# Designing a minibinder against a phage metallopeptidase domain

The target is a bacterial phage metallopeptidase domain-containing protein.

Target sequence: MIDYTSYLRQIIADVAIICPELSHIKTESLIVTFSRARSPGKGGLLAFLAPLRFEGGVTVTSIRGKLYQIPTIVVNGQTKLYYIGFVVPRFLDLSLEEKVKTIVHELYHVSEAFDGDIRRFPGRNFAHSSRKSTFDSISEKIAKDWLSKTSIDTGVLSQTSEELKRNFGKVAGVRVSKPKIVRLS

Starting binder: QDFEDDFDDVYIDFSNLDGLSDEEVIDYLILIFRIYYGASIDNPDDYDFQKNFIRYYFRRYLRYRRRRQ

The two are predicted to dock like this:
């Protein structure tokens, strides 16, 4: 059996240490989670970053006069600010370089203030395809740099879901449900 | 592709939606989607994911609402 959640937490911690673009990330405030995909297709979601605060790092927001709250999550005295989630087996069946790029891509969505909000860009006229191209380019650069510098054994990360099952028998991953967003008004 | 698998980790308490109009319910579902998946919407395939998320949960909301009538 391999504890893949603990392994990915180790990878993310090392990425944050080695990669200056991600040095604002405090892994103790991340929840690493897995979602199941029943479809093996690569066209679906591979991973996600879910902020645990609204824009500006606040716990309450207003939409058309209705107030909504995202509850604060505290685990072992640590306030959690983000979920980083991986869709299995889709993520597991990526190449090593694609896995690292995917991890870095989601981490790059974390705001530089590390306030539970996502990274934001000036203006709303920034095209989605331009944002994707920018994130993909930066993520690929950071991923290659990390792979060239890391002392962590990436042999486990390079294995597919089938290879992991063959080599370890069971791949263990934690599934943590997202908090309910509560209407206050 | 079966988009229902991508929503497996999302719990929506429909009692939060009592008394809202259909438009307000859609606003709430968009908020949930934007919080949980909004950072990952980088390309056209991801926008289909948002549409499918909203459609899926709005149908479930309508089933909930019918049971309360």
């Amino acid at each position: 059996m391999i504890d893949y959640t603990s392994y990915l937490r180790q990878i993310i911690a090392d990425v944050a240490i080695i990669c200056p673009e991600l040095s604002h990330i405090k892994t103790e405030s991340l929840i690493v989670t897995f979602s199941r995909a029943r479809s093996p297709g690569k066209g679906g979601l591979l991973a996600f970053l879910a902020p645990l605060r609204f824009e500006g790092g606040v716990t309450v927001t207003s939409i058309r006069g209705k107030l909504y709250q995202i509850p604060t999550i505290v685990v072992n005295g640590q306030t959690k600010l983000y979920y980083i989630g991986f869709v299995v087996p889709r993520f597991l069946d990526l190449s090593l370089e694609e896995k690292v790029k995917t991890i870095v891509h989601e981490l790059y969505h974390v705001s530089e203030a590390f306030d539970g909000d996502i990274r934001r860009f000036p203006g709303r006229n920034f095209a989605h395809s331009s944002r994707k191209s920018t994130f993909d380019s930066i993520s690929e650069k950071i991923a290659k740099d990390w792979l060239s510098k890391t002392s962590i054994d990436t042999g486990v990360l390079s294995q597919t879901s089938e290879e992991l099952k063959r080599n370890f028998g069971k791949v263990a991953g934690v599934r943590v449900s997202k908090p309910k967003i509560v209407r206050l008004s | 592709q079966d988009f229902e698998d991508d929503f497996d980790d999302v719990y929506i308490d429909f009692s939060n939606l009592d008394g809202l109009s259909d438009e307000e319910v859609i606003d709430y579902l968009i908020l949930i989607f934007r919080i949980y998946y909004g950072a990952s919407i980088d390309n056209p395939d991801d926008y289909d994911f948002q549409k499918n998320f909203i459609r899926y949960y709005f149908r479930r909301y309508l089933r909930y609402r019918r049971r309360r009538q």

Every structure and binding outcome here is a computed prediction, not a measurement.

## The acidic first helix and the central helix

Round 1 introduces D6M+D18Y+I35R into the binder, and the complex is predicted to form less readily. M6 loses the salt bridge to target R90, and Y18 the backbone hydrogen bond to target R183. I35 sat against the target's hydrophobic F54 and I181, whereas R35 meets target P51 and brings its positive charge near target K178. The binder also docks differently. Lost attraction and new repulsion are both plausible causes, and the starting design remains the running best.

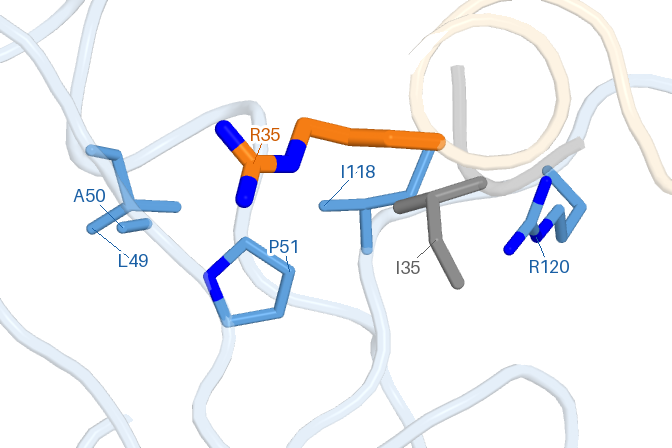
I35R, with the old binder laid onto the new pose, the old side chain gray, the new one orange, and target L49, A50, P51, I118 and R120 blue. Only one of the repeated predictions is pictured each time, with dashes for its possible hydrogen bonds; the description keeps to bonds found in a majority of the models.

For round 2, I35E+Y36A+D42S, the call is that predicted binding is down. E35 still lies against target F54 and I181, probably a costly place for a charge. A36 gives up the tyrosine's packing and its hydrogen bond to the backbone of target P179, while S42 loses the salt bridge to target R131. The pose shifts, and the loss cannot be assigned to one mutation.

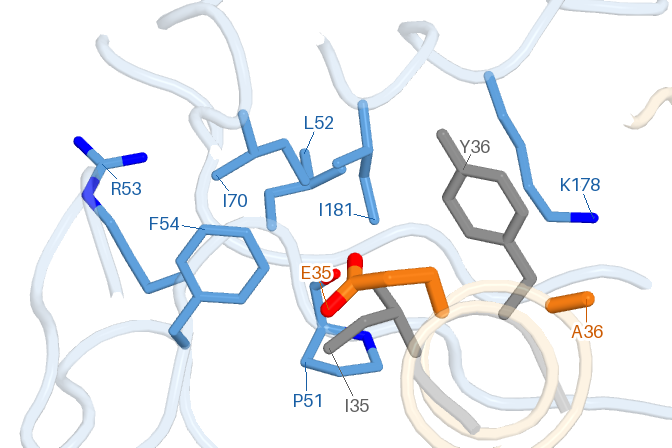
I35E and Y36A, with target P51, F54, I70, K178 and I181.

In round 3, predicted affinity for the E24D+Y28H variant goes down. The shorter D24 preserves the salt bridge to target K66. H28 still rests on target Y68 but lacks the tyrosine's hydrogen bond to the backbone of target I181. The smaller, more polar ring may fill this site less well, though the contacts do not settle the cause.

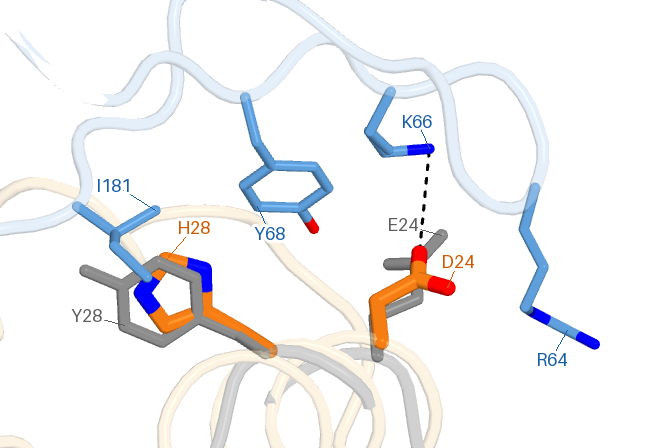
Y28H and E24D, with target R64, K66, Y68 and I181.

With Y11I+E23D+D27L in round 4, the modelled complex forms about as readily. I11 keeps the contact with target K180, and L27 those with target I63 and R64. Binder positions 23 and 27 lose their salt bridges to target R64, and binder Y28 its hydrogen bond to target I181. These polar links seem dispensable, unless the new hydrophobic side chains compensate. A tie leaves the running best unchanged.

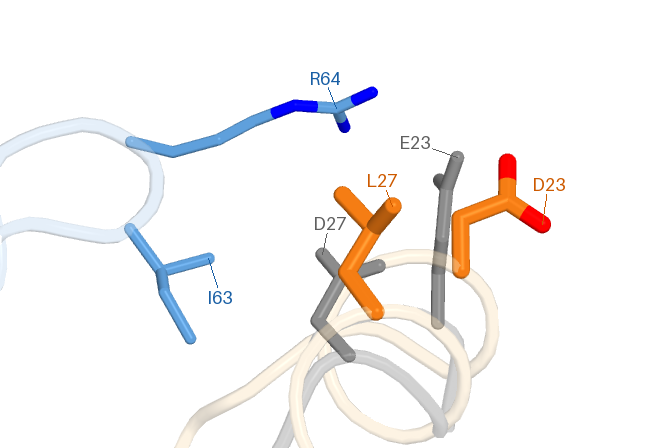
D27L and E23D, with target I63 and R64.

## The short strand and the edges of the interface

Round 5 tries Y36N+S40A+N43E, and the call for computed binding is flat. N36 stays against target K178 but releases target P179, and A40 has no hydroxyl to bond with target E106. E43 gains hydrogen bonds to target H105 and H128 and a salt bridge to target K132, yet approaches the target's negative D136. Gains and losses may cancel.

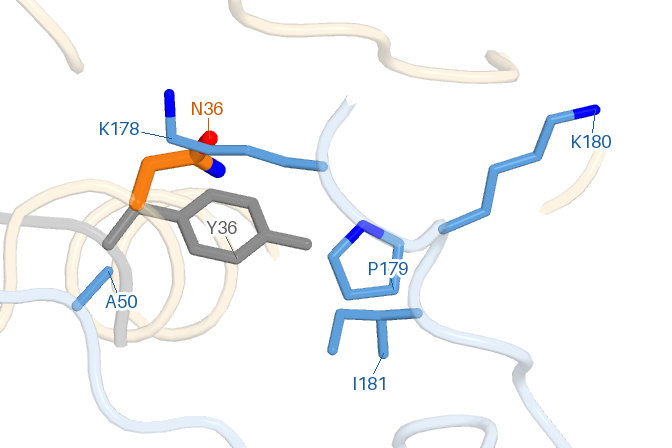
Y36N, with target A50, K178, P179, K180 and I181.

Predicted affinity falls for round 6's D5L+D6Y+S40V variant. D5 accepted hydrogen bonds from the backbone of target R38 and S39, which leucine can only lean against. Y6 trades the salt bridge with target R90 for contact with target G44, and V40 loses the bond to target E106. Since that last loss was tolerated in round 5, removing the first helix's acids is the likelier problem.

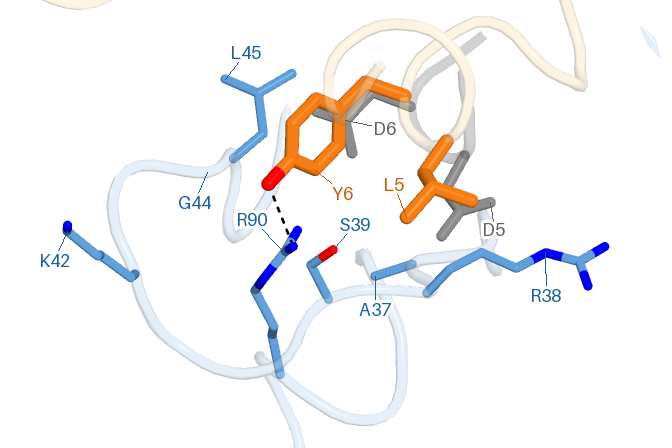
D5L and D6Y, with target A37, R38, S39, G44 and R90.

Upon D18E+I41N+F49K in round 7, the complex is expected to form about as readily. E18 keeps the hydrogen bond to target R183, understandably, because it uses the binder's backbone. N41 loses a backbone bond to target R131, and K49 leaves target L45 and only grazes target G43. Those lost contacts appear to contribute little.

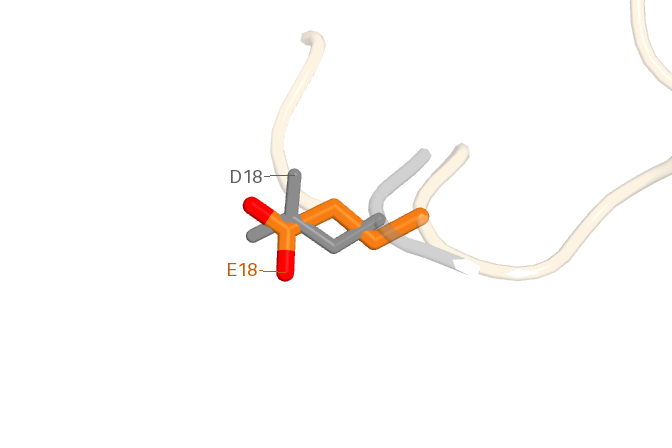
D18E, with no target residue near enough to be drawn.

## The hydrophobic patch and its rim

Round 8 brings L17A+I35L, and the call is that predicted binding is up. Binder position 17 hardly reaches target R183 with either side chain. L35 keeps target I181 and exchanges target F54 for I70, while binder N16 gains a backbone hydrogen bond to target Y68. Leucine branches farther from the backbone than isoleucine and may fit this patch better, although its effect is not isolated. Binder Y28 loses its bond to target I181, so that bond looks inessential. Both mutations enter the running best.

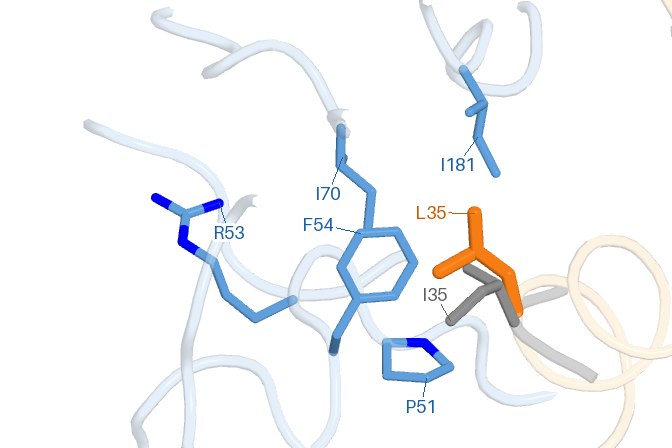
I35L, with target P51, R53, F54, I70 and I181.

In round 9, predicted affinity for the Y36Q+D42Y variant stays about level with this new running best. Q36 retains the packing against target K178 and adds a hydrogen bond to it. Y42 drops the aspartate's bond to target H105 and finds no lasting partner. Binder position 36 apparently does not need a ring, but neither mutation is kept.

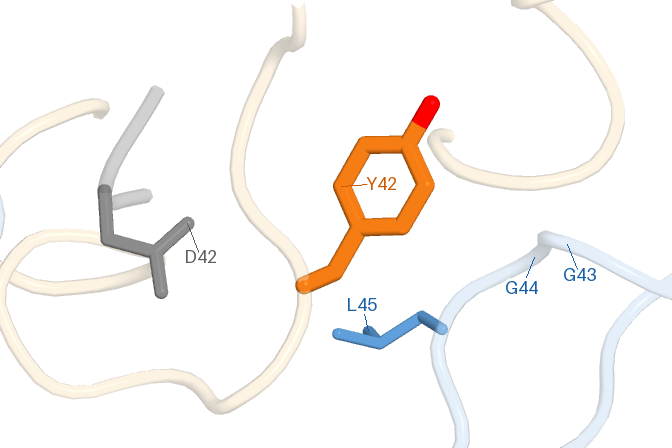
D42Y, with the old binder laid onto the new pose, and target G43, G44 and L45.

With Y28F+A39G in round 10, the modelled complex forms about as readily. F28 holds on to target Y68, though not I63. G39 loses alanine's packing and backbone bond at target H109 and just brushes target I118. Neither the tyrosine hydroxyl nor the alanine methyl seems essential, and the running best stands.

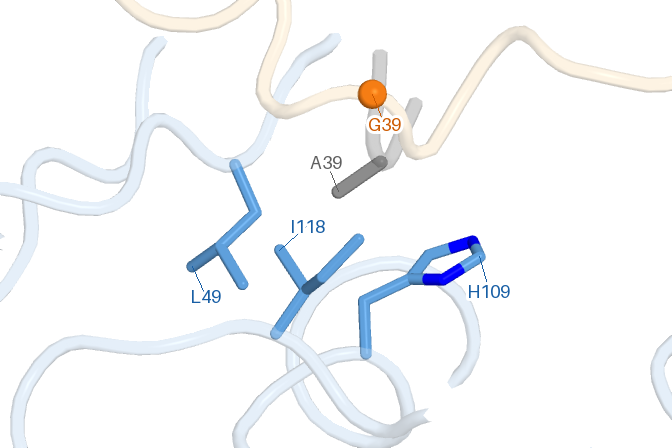
A39G, with target L49, H109 and I118.

## The loops and the target's basic residues

For round 11, D6E+L20E+E24R, the call is that predicted binding is far down. E6 preserves the salt bridge to target R90, and E20 replaces leucine's packing with salt bridges to target K66 and R183. R24 bonds to the backbone of target R64 but puts like charges together there, and binder L31 loses contact with target T61 and I181. Repulsion and loosened packing may outweigh the added salt bridges, which often yield little when exposed to water.

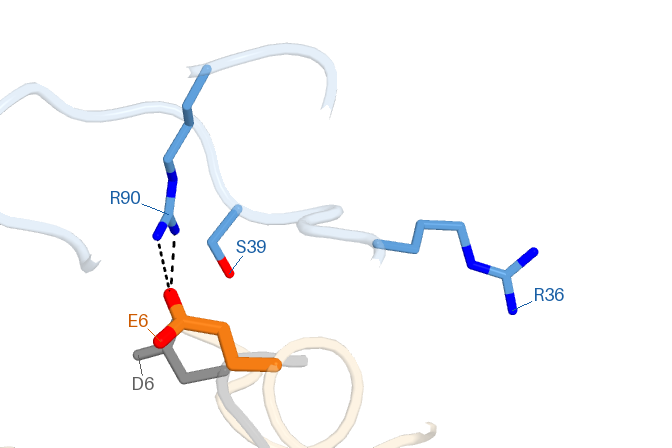
D6E, with target R36, S39 and R90.

Predicted affinity for round 12's D8E+I32N+R60K variant goes up. D8 only skimmed target R36 and R38, whereas E8, longer by a methylene, forms a salt bridge with that R36. N32 largely withdraws from target I181, and binder position 60 has no lasting contact before or after. Meanwhile, binder N16 and L20 gain contacts with target R183. The acid's longer reach is an attractive but unproven explanation, and all three mutations are carried forward.

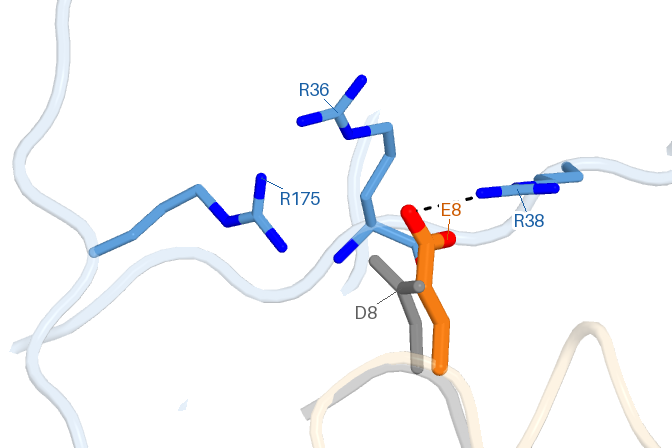
D8E, with target R36, R38 and R175.

Upon D18N+Y28F+L35F in round 13, the complex is predicted to form far less readily. The binder cannot be placed reliably, so there are no new contacts to interpret. Beforehand, D18 bonded to target R183, Y28 lay against target Y68 and I181, and L35 against target K178 and I181. Y28F was tolerated in round 10, so crowding by the bulky F35 is a reasonable guess, though D18N or the combination could be responsible.

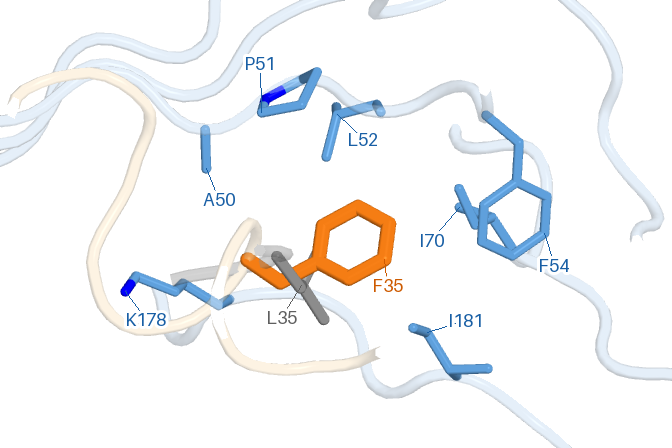
L35F, with target P51, F54, I70, K178 and I181.

Round 14 tests Y11D+N16Q+D42L, and the call for computed binding is up. D11 keeps the packing against target K180 and adds a salt bridge to it. Q16 holds target V182 and R183 while losing the bond to target I181, and L42 gives up contacts with target H128 and R131. Binder L35 and Y36 also gain backbone hydrogen bonds to target K178. A better grip along the target's K178–K180 stretch may account for the gain, and the whole set joins the running best.

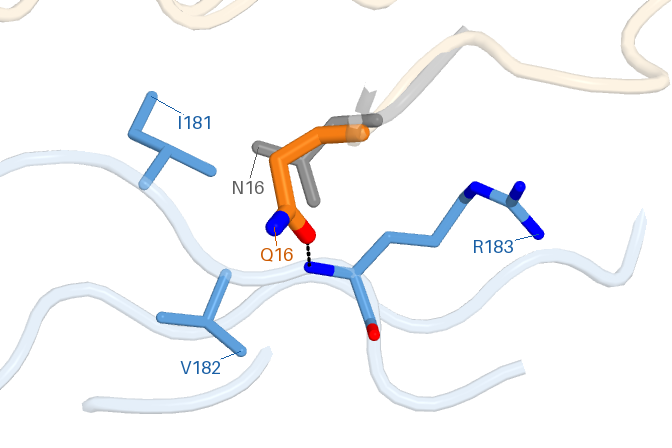
N16Q, with target I181, V182 and R183.

## The junction of the central helix and the strand

In round 15, predicted affinity for the R34Y+Y36N+A39G variant stays about the same. R34 formed a salt bridge with target D117 but sat near the target's positive R120. Y34 hydrogen-bonds to that aspartate instead and spreads across target P51, R53, F54 and I118. G39 maintains the backbone pairing with target L49, but binder N36 and L35 lose their hold on target K178, perhaps offsetting the broader packing. The mutations are not kept.

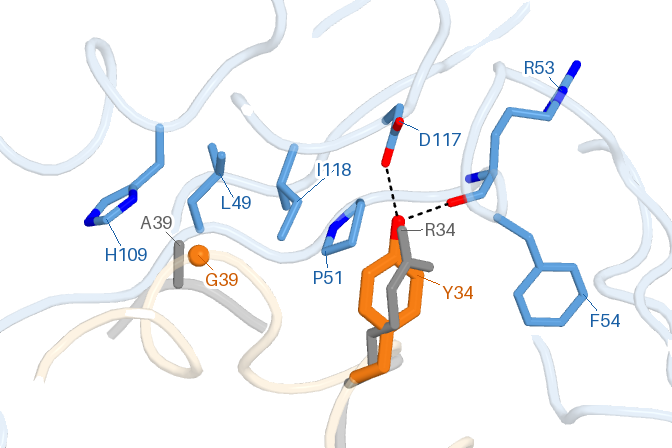
R34Y and A39G, with target L49, P51, R53, F54, H109, D117 and I118.

With R34M+G38F+N43L in round 16, the modelled complex forms less readily. M34 loses the salt bridge to target D117 and the hydrogen bond to the backbone of target R53. F38 pairs with the backbone of target L49 and contacts target P51, H109, I118 and A127, while L43 reaches target G44. However, binder L35 loses its bond to target K178 and its packing against target P179. The added hydrophobic contact apparently fails to repay these losses.

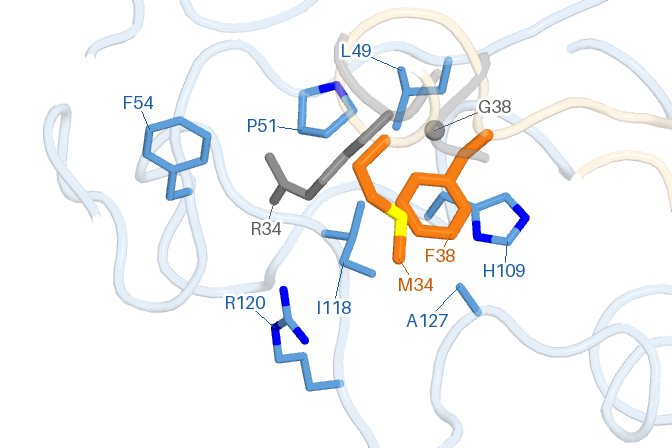
R34M and G38F, with target L49, P51, H109, I118, R120 and A127.

## The whole interface

The overall best is the round 14 design, predicted to bind far better than the start. It carries D8E+Y11D+N16Q+L17A+I32N+I35L+D42L+R60K.

Final binder: QDFEDDFEDVDIDFSQADGLSDEEVIDYLILNFRLYYGASILNPDDYDFQKNFIRYYFRKYLRYRRRRQ

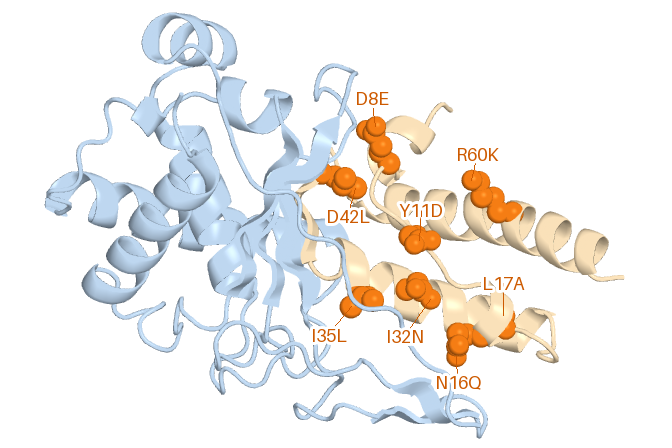
The final complex, with the target pale blue, the binder pale orange, and side chains that differ from the start as orange spheres.

Because mutations always came in groups, preferences at single positions are inferences. The predictions favor acids facing the target's basic residues: binder D5 and D6 at target R90, E8 near target R36 and R38, D9 at target R175, and D11 at target K180. They also favor a hydrophobic face on the central helix, with tyrosine or perhaps phenylalanine at 28 against target Y68, L31 against target F54 and I63, and leucine at 35 against target I181.

Around that face, binder position 34 appears to want a side chain that can bond to target D117, such as arginine or tyrosine. Backbone hydrogen bonds tie binder 16 and 18 to target R183, binder 35 and 36 to target K178, and a small residue at binder 39 to target L49. Binder positions 23, 27, 36 and 42 look more forgiving of side-chain changes.

The predictions disfavor designs that strip the acids from binder 5 and 6, put histidine at 28, place arginine at 24 beside target R64, or put a charge or a bulky ring at 35. They favor adding contacts only where the central helix keeps its fit.